# Tuning an antibody Fv against a Paraburkholderia DUF7673 protein

The surface this antibody covers is made of helices and their adjoining loops, with hydrophobic and aromatic side chains flanked by acidic ones. It belongs to a DUF7673 domain-containing protein from Paraburkholderia, and the sequence here may be just one domain. All structures and binding effects below are computed predictions, not measurements.

Target: MSTHDPFAAFMNKVLRGYPHNQSLIDEGRVALRRLYEFALGDTGESCVIAMVLLGLYDATRFPLPVQELRMLDRTLIDDVLRVLRMDLLAGSANIHHYFWGGEKIFEHLAKFWDFGE

Starting Fv: VH: EVQLQESGPSLVKPSQTLSLTCSVTGDSITNQLLSWIRKFPGNKLEYMGYISVSGSTYYHPSLKSRISITRDTSKNQYYLQLNSVTTEDTATYYCASIHFKVWGAGTTVTVSS VL: DIVLTQSPATLSVTPGDSVSLSCRASQSIGFFFHWYQQKSHESPRLLIKYTSQLMSGIPSRFSGSGSGTDFTLSINSVETEDFGMYFCQQFLSSPRTFGGGTKLEIK

The two are predicted to dock like this:
């Protein structure tokens, strides 16, 4: 494949998994781990982050009131956006599949905050 | 279900260290975020701090220079240490978990000469 | 620190009366707010979570309402078992803070 052929260069990126998508997944997984640890916290922001993660996990059980995201500081909202970009644009798996034993991990988070019902 | 019980001395002299234990039954402490709360004479409640699931701590700024919250996972216990106590530290001390859905029975500590 | 101001400090009532307890926050705290009950010689008990959601086992005569800075705990037809202290708590930001309490006592 020649570096002088822009179509072939484009197709090579597609066949290897387009680097932009892989960057979204790499950034999203790291952000997801940071957000999960933060969600096991004690404050209103921790509570909202838990709602975001559980909403991505099971929206029927855990509806996300999107306006609550307005209270998050910039660092947290940037990580939420990284996770959303991964989930909506690049990823093909439900959010909990990015953790080993992910269903147990997210059900623990649900019990931790006692959401639902 | 998780149950919590505080233990420790009921009387501590000023300038000494107050040391309390919170014993947990019904679940592993690796699944808990545990907080220490105290109730002063006159019914005022004060949140003292916590130790998280991962072992990270938060301390109320007014206590930060004197307080230590630790745990021992093998004994399923949490510990509170409060250094350099004064009579103003006289209170009933509670441990509580799961964002205060579960409370210990409380232990009353008097700081007096 | 976010200050919670409870009023009145004491409510003297006869069983069967209906009452409202007020808690006001020094800033808007959304729904990040709980009510606790503490009877004599007992530990506090979480009564109402997230402003308005009754904990399992709490009688339906209890209800919570409010938003922003103003929160109310209502008890319809007070029973003798309801006498004791009531505390509000915010958890929007650290440190979590409690109100000064309202004592519900028999007239």
């Amino acid at each position: 494949m020649s570096t002088h052929d822009p179509f072939a260069a484009f197709m090579n990126k597609v066949l290897r998994g387009y680097p932009h998508n892989q960057s979204l997944i790499d950034e999203g997984r790291v952000a997801l781990r940071r957000l999960y640890e933060f969600a096991l916290g004690d404050t209103g922001e921790s509570c909202v982050i838990a709602m975001v993660l559980l909403g991505l996990y099971d929206a029927t059980r855990f509806p996300l009131p999107v306006q609550e995201l307005r209270m998050l500081d910039r660092t947290l909202i940037d990580d939420v956006l990284r996770v959303l970009r991964m989930d909506l644009l690049a990823g093909s798996a439900n959010i909990h599949h990015y953790f080993w034993g992910g269903e147990k991990i997210f059900e623990h988070l649900a019990k931790f905050w006692d959401f639902g019902e | 279900e998780v149950q919590l019980q505080e233990s420790g001395p009921s009387l501590v002299k000023p300038s000494q260290t107050l040391s309390l234990t919170c014993s947990v039954t019904g679940d592993s402490i690796t699944n808990q975020l545990l907080s220490w709360i105290r109730k002063f004479p006159g019914n005022k409640l004060e949140y003292m701090g916590y130790i998280s699931v991962s072992g990270s701590t938060y301390y109320h700024p007014s206590l930060k220079s004197r307080i230590s919250i630790t745990r021992d996972t093998s004994k399923n216990q949490y510990y509170l240490q409060l250094n350099s106590v004064t009579t103003e530290d006289t209170a009933t001390y509670y441990c509580a978990s799961i964002h205060f859905k579960v409370w210990g029975a409380g232990t009353t500590v008097t700081v007096s000469s | 620190d976010i200050v919670l101001t409870q009023s009145p400090a004491t409510l003297s009532v006869t069983p069967g009366d209906s009452v409202s307890l007020s808690c006001r926050a020094s800033q808007s705290i959304g729904f990040f707010f709980h009510w606790y009950q503490q009877k004599s010689h007992e530990s506090p008990r979480l009564l109402i979570k997230y402003t308005s959601q009754l904990m399992s086992g709490i009688p339906s005569r209890f209800s919570g309402s409010g938003s922003g800075t103003d929160f109310t705990l209502s008890i319809n037809s007070v029973e003798t078992e309801d006498f004791g202290m009531y505390f509000c708590q915010q958890f929007l930001s650290s440190p979590r803070t409690f109100g000064g309490g309202t004592k519900l006592e028999i007239k």

Numbering runs sequentially along each chain, with no antibody scheme. Binder residues carry a heavy-chain or light-chain label, and all others are the target's.

At the start, the heavy chain lies over target L40, G41, D42 and F112, while the light chain covers G44, C47, V48, M51, E68 and M71. Both reach W113 and D114. Each trial is built on, and compared with, the template: the best design so far.

## 1. Heavy-chain I98N

Changing I to N at heavy-chain position 98, in CDR-H3, is predicted to stabilize the complex. The isoleucine only grazes target K111 and F112, whereas the asparagine rests against F112, and heavy-chain L33 loses touch with G41. No new hydrogen bond to the target appears, so an unbranched β-carbon may simply let the loop sit better. The mutation joins the template.

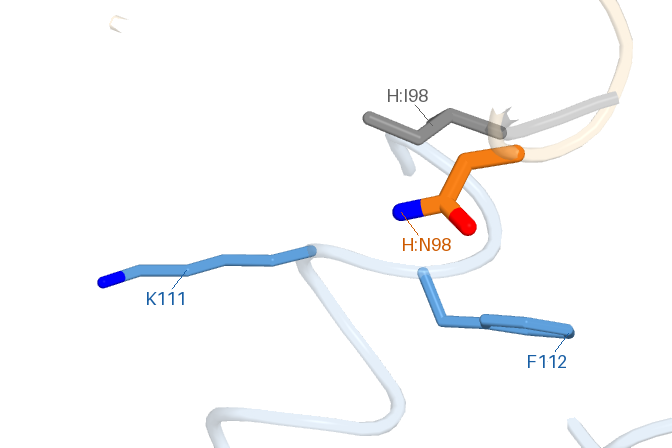
Heavy-chain I98N, with the old side chain in gray, the new one in orange and target K111 and F112 in blue. These views use one predicted model apiece and draw its polar contacts as dashes; only those that persist from model to model count as bonds in the text.

## 2. Light-chain Y50Q

The complex is predicted to be destabilized by Y to Q at light-chain position 50, in CDR-L2. Tyrosine hydrogen-bonds to the backbone of target W113 and lies against F115. Glutamine loses that bond and only brushes C47, M51 and F115, while light-chain F91 comes away from W113. A rigid ring with a polar tip probably suits this aromatic corner better than a flexible amide. The tyrosine stays.

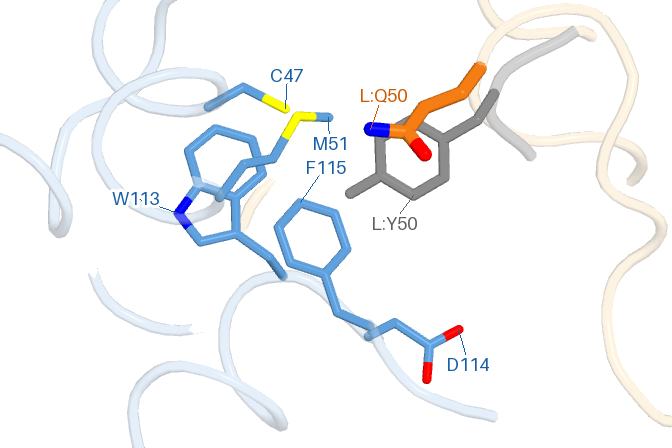
Light-chain Y50Q beside target C47, M51, W113, D114 and F115.

## 3. Light-chain G30R

G to R at light-chain position 30, in CDR-L1, leaves predicted stability about the same. Glycine makes no steady contact, while arginine forms a salt bridge with target E68 and leans on M71. The cost of desolvating and ordering a long charged side chain may cancel those gains. The template is unchanged.

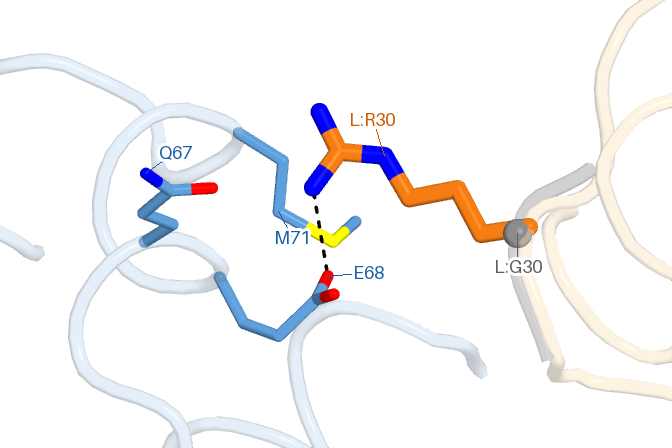
Light-chain G30R near target Q67, E68 and M71.

## 4. Light-chain R96N

Replacing R with N at light-chain position 96, in CDR-L3, is predicted to destabilize the complex. Arginine lies along target D42, forming a salt bridge with it and a hydrogen bond to its backbone. Asparagine manages only a hydrogen bond to D42, and heavy-chain K101 also loses its salt bridge with D114. In this template, leaving D42 without a positive partner is a plausible cause. The arginine is retained.

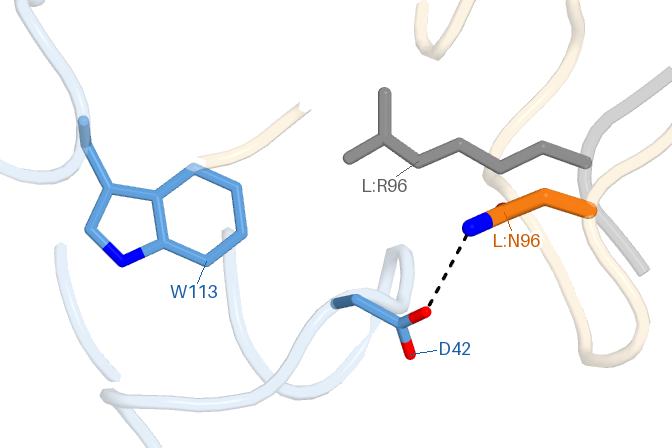
Light-chain R96N with target D42 and W113.

## 5. Heavy-chain Q32E and N98S

Two heavy-chain mutations, Q to E at position 32 and N to S at position 98, together make little difference to predicted stability. Position 32, in CDR-H1, has no steady target contact either way, and serine meets target F112 as asparagine does. That fits a small polar residue being enough at 98, although the pairing prevents a clean reading. Neither is kept.

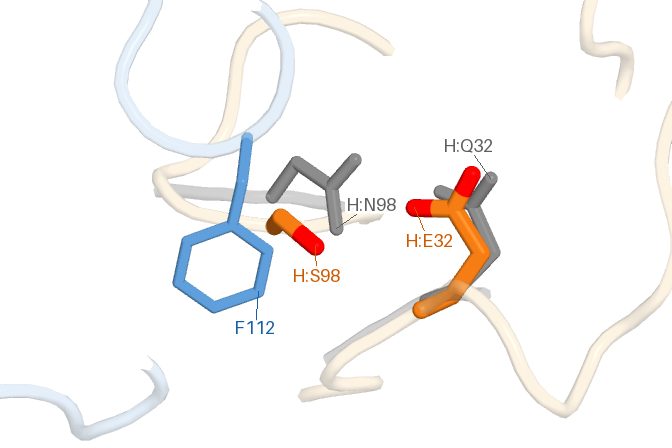
Heavy-chain N98S and Q32E, shown with target F112.

## 6. Heavy-chain H99I

With H to I at heavy-chain position 99, in CDR-H3, the prediction is a more stable complex. Histidine hydrogen-bonds to target D42 and the G41 backbone, and touches F112 and W113. Isoleucine keeps only the W113 contact, but heavy-chain L33 regains G41 and light-chain F91 settles against T43 and G44.

Polar bonds must repay the cost of shedding water, so a compact hydrophobic residue that lets its neighbours close in may be the better bargain. The isoleucine is carried forward.

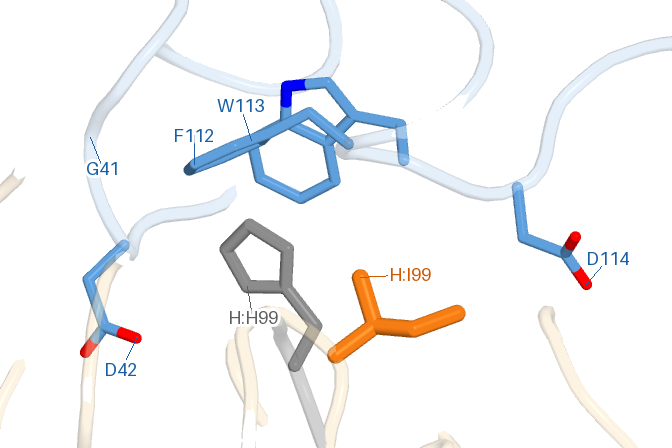
Heavy-chain H99I among target G41, D42, F112, W113 and D114.

## 7. Heavy-chain V53Y and light-chain F32N

Combining V to Y at heavy-chain position 53 with F to N at light-chain position 32 is predicted to destabilize the complex severely. The new CDR-H2 tyrosine touches target L40, as valine does. In CDR-L1, however, phenylalanine covers G44, C47, V48 and M71, while asparagine hardly reaches that patch. Losing this nonpolar cover is the likelier cause, but neither mutation is tested alone. Both are dropped.

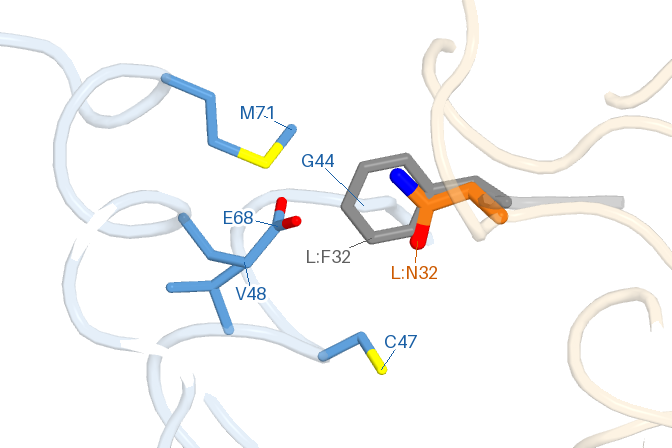
Light-chain F32N facing target G44, C47, V48, E68 and M71.

## 8. Light-chain M55K

M to K at light-chain position 55, in CDR-L2, lowers the predicted stability of the complex. Methionine only skims target D114. Lysine forms a salt bridge with it, but heavy-chain K101 loses its own. Since light-chain K49 also serves this aspartate, the extra lysine seems to displace a partner and crowd positive charges together. The template keeps methionine.

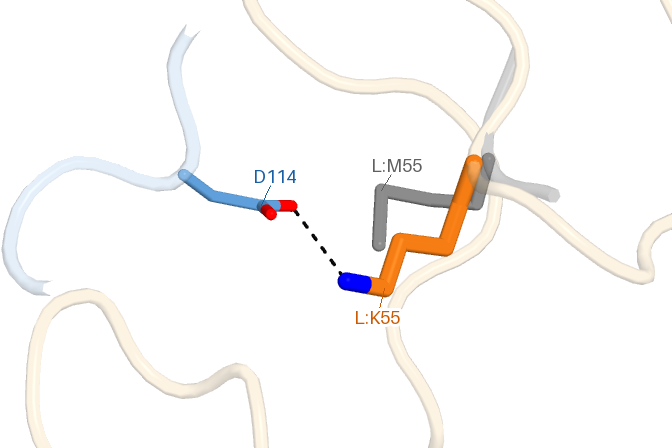
Light-chain M55K next to target D114.

## 9. Light-chain F91M

Swapping F for M at light-chain position 91, in CDR-L3, is predicted to destabilize the complex. Methionine preserves the backbone-to-backbone hydrogen bond with target G44 and still touches C47 and W113, but loses the packing against T43 and G44. Small gains elsewhere, such as a bond from heavy-chain N98 to the F112 backbone, do not compensate. The site appears to want phenylalanine's particular shape, and that residue stays.

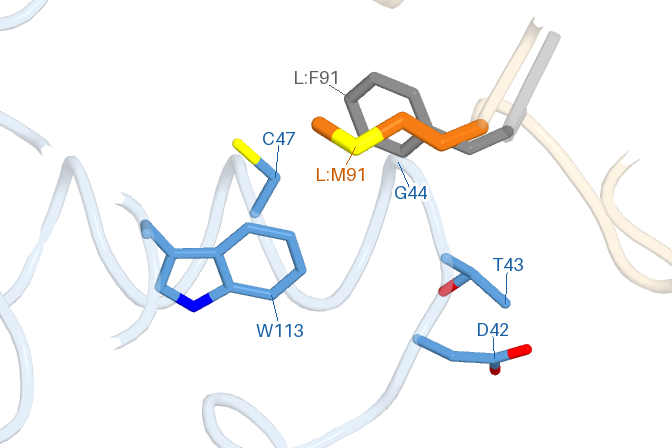
Light-chain F91M with target D42, T43, G44, C47 and W113.

## 10. Heavy-chain Y50R and F100L

Y to R at position 50 and F to L at position 100, both in the heavy chain, are together predicted to stabilize the complex. The CDR-H2 tyrosine merely rests on target D42, while arginine keeps that contact and adds a salt bridge. Heavy-chain Y47 loses its hydrogen bond to D42, and light-chain R96 no longer lies along it.

The new charge pair is the natural explanation. Position 100 has no steady target contact with either residue, but it could influence the shape of CDR-H3, so the credit cannot be divided. Both mutations enter the template.

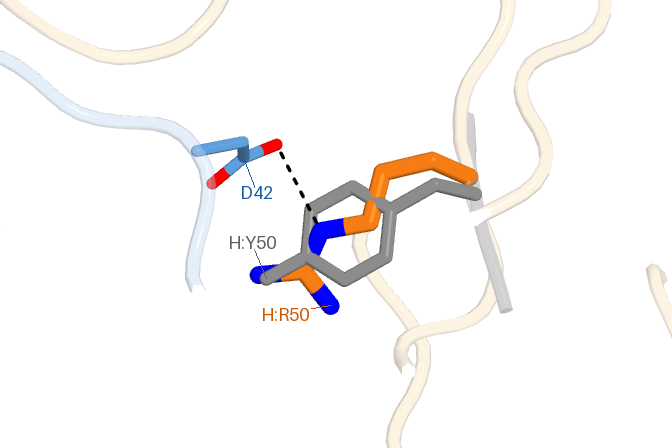
Heavy-chain Y50R beside target D42.

## 11. Heavy-chain L33T and light-chain F31I

A less stable complex is predicted for L to T at heavy-chain position 33 plus F to I at light-chain position 31. The CDR-H1 leucine spans target G41, D42 and F112, whereas threonine reaches only F112. The CDR-L1 phenylalanine lies against M51 and E68, whereas isoleucine just brushes M51. Both shorter side chains give up surface, so either could be responsible. Neither is adopted.

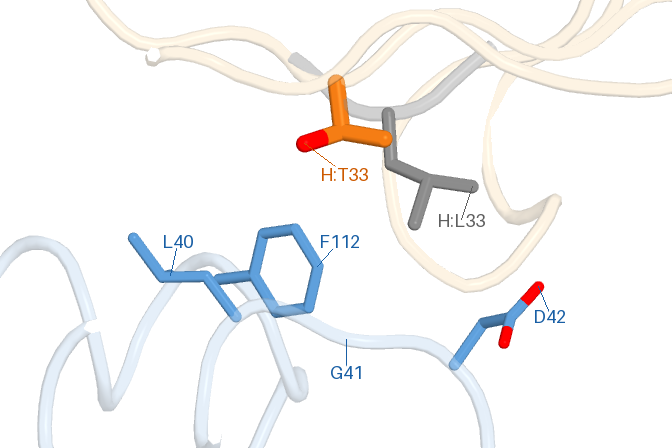
Heavy-chain L33T near target L40, G41, D42 and F112.

## 12. Light-chain F91Y

F to Y at light-chain position 91 is predicted to destabilize the complex sharply. Tyrosine retains the backbone bond to target G44 and the contacts with C47 and W113, but loses T43. That modest change does not explain so large a penalty. The hydroxyl gains no hydrogen bond to the target and may be buried without room or a partner, consistent with a site fitted closely to phenylalanine. The template stands.

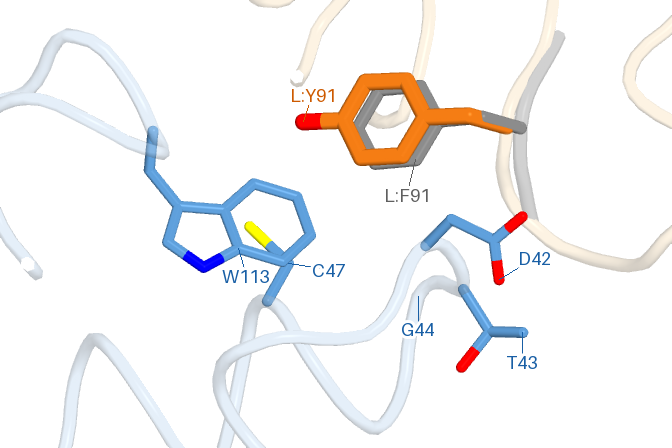
Light-chain F91Y among target D42, T43, G44, C47 and W113.

## 13. Heavy-chain L33F and light-chain L92D

Pairing L to F at heavy-chain position 33 with L to D at light-chain position 92 brings a large predicted loss of stability. Phenylalanine keeps target D42 and F112 but loses G41, and heavy-chain V53 comes off L40. The CDR-L3 aspartate preserves the backbone bond to G44, yet brings negative charge toward an already acidic surface. Poor fit, repulsion or both could outweigh a new salt bridge from heavy-chain D27 to target K111. Both mutations are discarded.

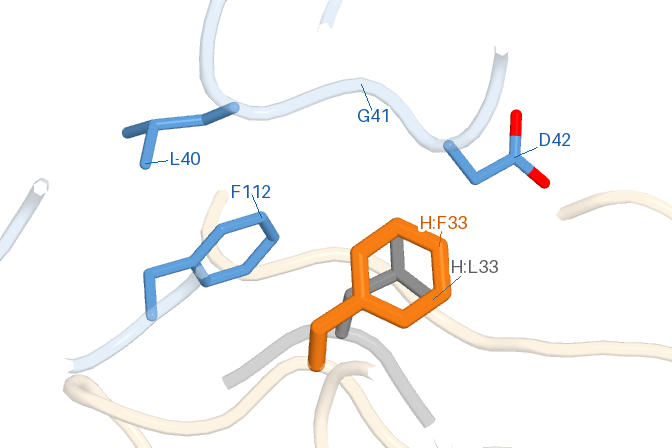
Heavy-chain L33F with target L40, G41, D42 and F112.

## 14. Light-chain F31W

Predicted stability holds roughly steady with F to W at light-chain position 31. Tryptophan keeps the contacts with target M51 and E68, extends to C47 and hydrogen-bonds to E68. The site evidently has room for a larger ring, but the additions bring no clear benefit, so phenylalanine remains.

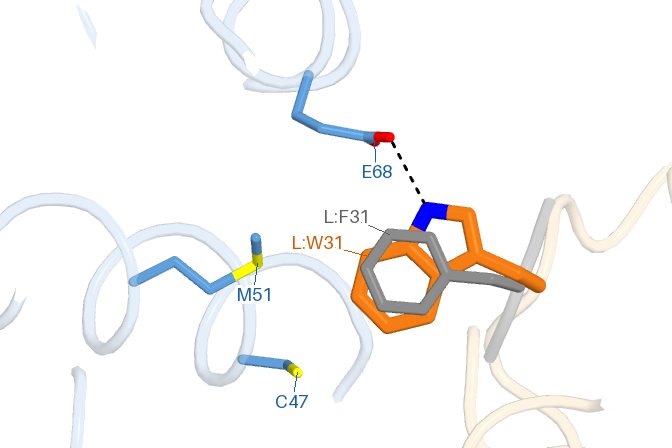
Light-chain F31W against target C47, M51 and E68.

## 15. Light-chain L92Y

L to Y at light-chain position 92 is predicted to be essentially neutral. Both residues bond to target G44 through the backbone, and tyrosine adds contact with M71. A main-chain interaction can survive many side chains, which may explain the tolerance for this uncharged replacement. Leucine stays.

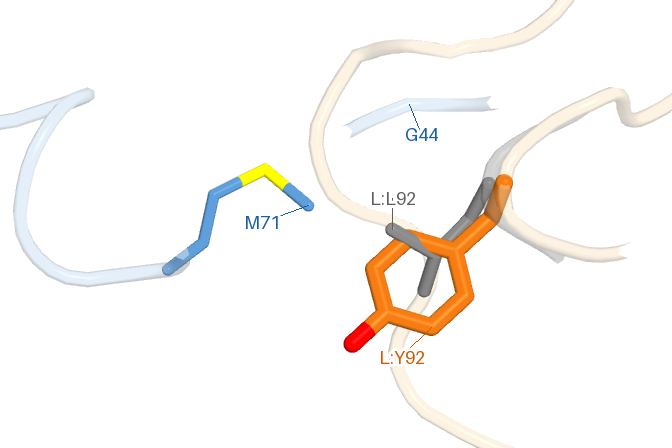
Light-chain L92Y near target G44 and M71.

## 16. Light-chain R96I

Changing R to I at light-chain position 96 has little predicted effect on the complex. In this template, arginine offers only a hydrogen bond to the target D42 backbone. Isoleucine scarcely meets D42, but heavy-chain Y47 regains its bond to that residue.

The contrast with trial 4 may arise because heavy-chain R50 now supplies the salt bridge, though the replacement residue also differs. The mutation is not carried forward.

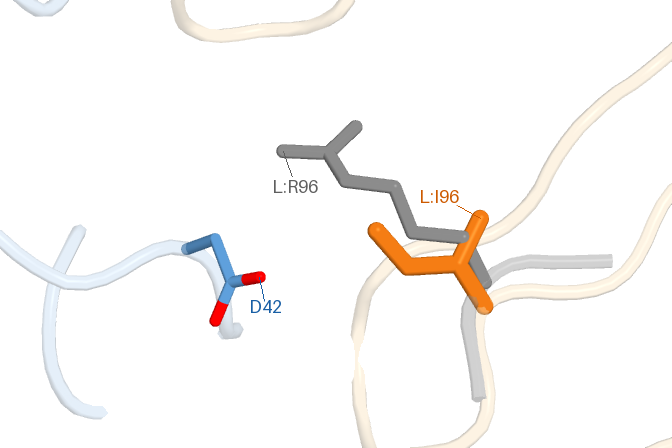
Light-chain R96I beside target D42.

## 17. Heavy-chain I99Y

I to Y at heavy-chain position 99 is predicted to destabilize the complex greatly. Isoleucine touches only target W113, while tyrosine also reaches F112 and hydrogen-bonds to D114, and heavy-chain K101 loses its packing against D114. The added contacts do not account for the outcome. As with histidine, a polar ring may fit poorly here, and the bulkier tyrosine may crowd its neighbours. Isoleucine is retained.

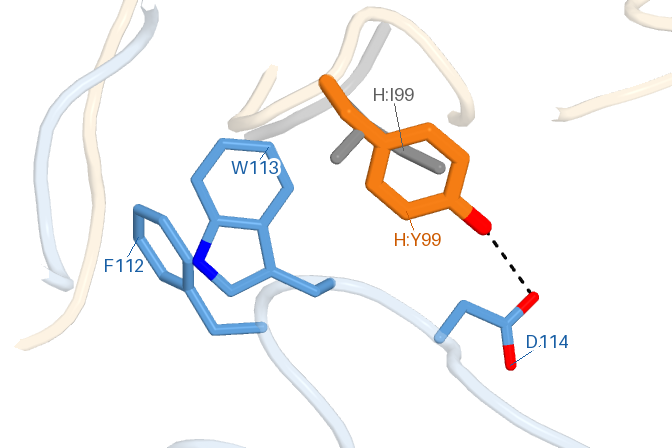
Heavy-chain I99Y with target F112, W113 and D114.

## 18. Light-chain F31H

F to H at light-chain position 31 neither stabilizes nor destabilizes the predicted complex appreciably. Histidine gives up target M51 but stays against E68 and hydrogen-bonds to it, apparently an even trade. Like tryptophan, it suggests that this position accepts a range of rings. The template is unchanged.

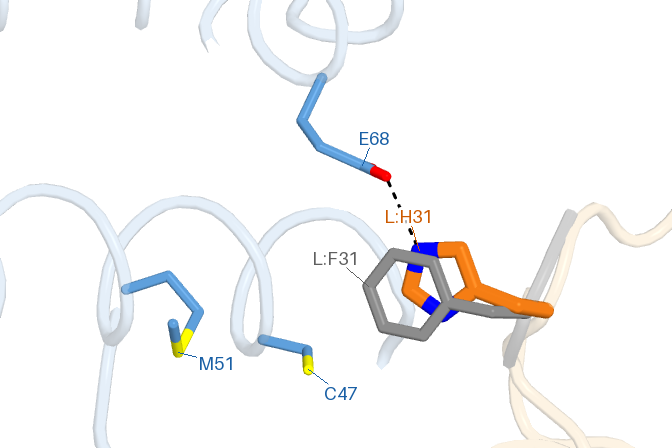
Light-chain F31H near target C47, M51 and E68.

## What this target wants from a binder

The best design is the template from trial 10, carrying heavy-chain Y50R, I98N, H99I and F100L with the original light chain. It is predicted to form a far more stable complex than the starting Fv, with a confidently modelled interface.

Final Fv: VH: EVQLQESGPSLVKPSQTLSLTCSVTGDSITNQLLSWIRKFPGNKLEYMGRISVSGSTYYHPSLKSRISITRDTSKNQYYLQLNSVTTEDTATYYCASNILKVWGAGTTVTVSS VL: DIVLTQSPATLSVTPGDSVSLSCRASQSIGFFFHWYQQKSHESPRLLIKYTSQLMSGIPSRFSGSGSGTDFTLSINSVETEDFGMYFCQQFLSSPRTFGGGTKLEIK

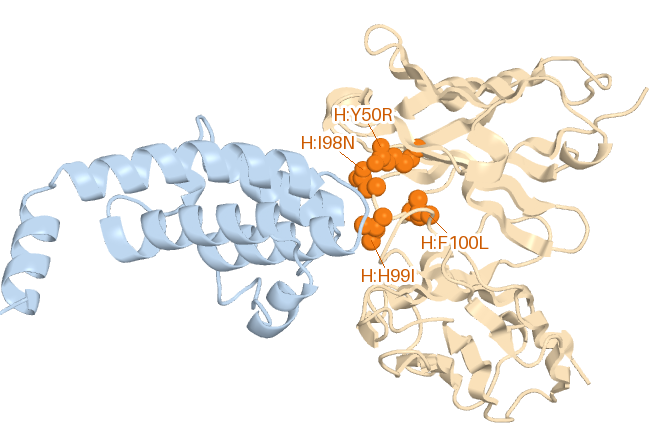
The whole final complex, with the target in pale blue, the binder in pale orange and side chains that differ from the start as orange spheres.

The predictions favor closely fitted nonpolar side chains around target W113: isoleucine at heavy-chain 99 and phenylalanine at light-chain 91. They also favor tyrosine at light-chain 50, bonding to the W113 backbone, and a small polar residue at heavy-chain 98 against F112. Paired mutations give weaker support for keeping light-chain F32 over the C47, V48 and M71 patch and heavy-chain L33 over G41 and F112.

The acidic loop residues appear to want well-placed positive partners: heavy-chain R50 for target D42, and heavy-chain K101 with light-chain K49 for D114. Light-chain 31 accepts several rings, while extra contacts to E68 or M71 from light-chain 30, 31 or 92 bring no clear predicted gain.

The predictions argue against tyrosine at heavy-chain 99 or light-chain 91, methionine at light-chain 91, glutamine at light-chain 50, another lysine crowding D114, and leaving D42 without a salt bridge. On this surface they favor a close fit and well-matched charges over simply adding contacts.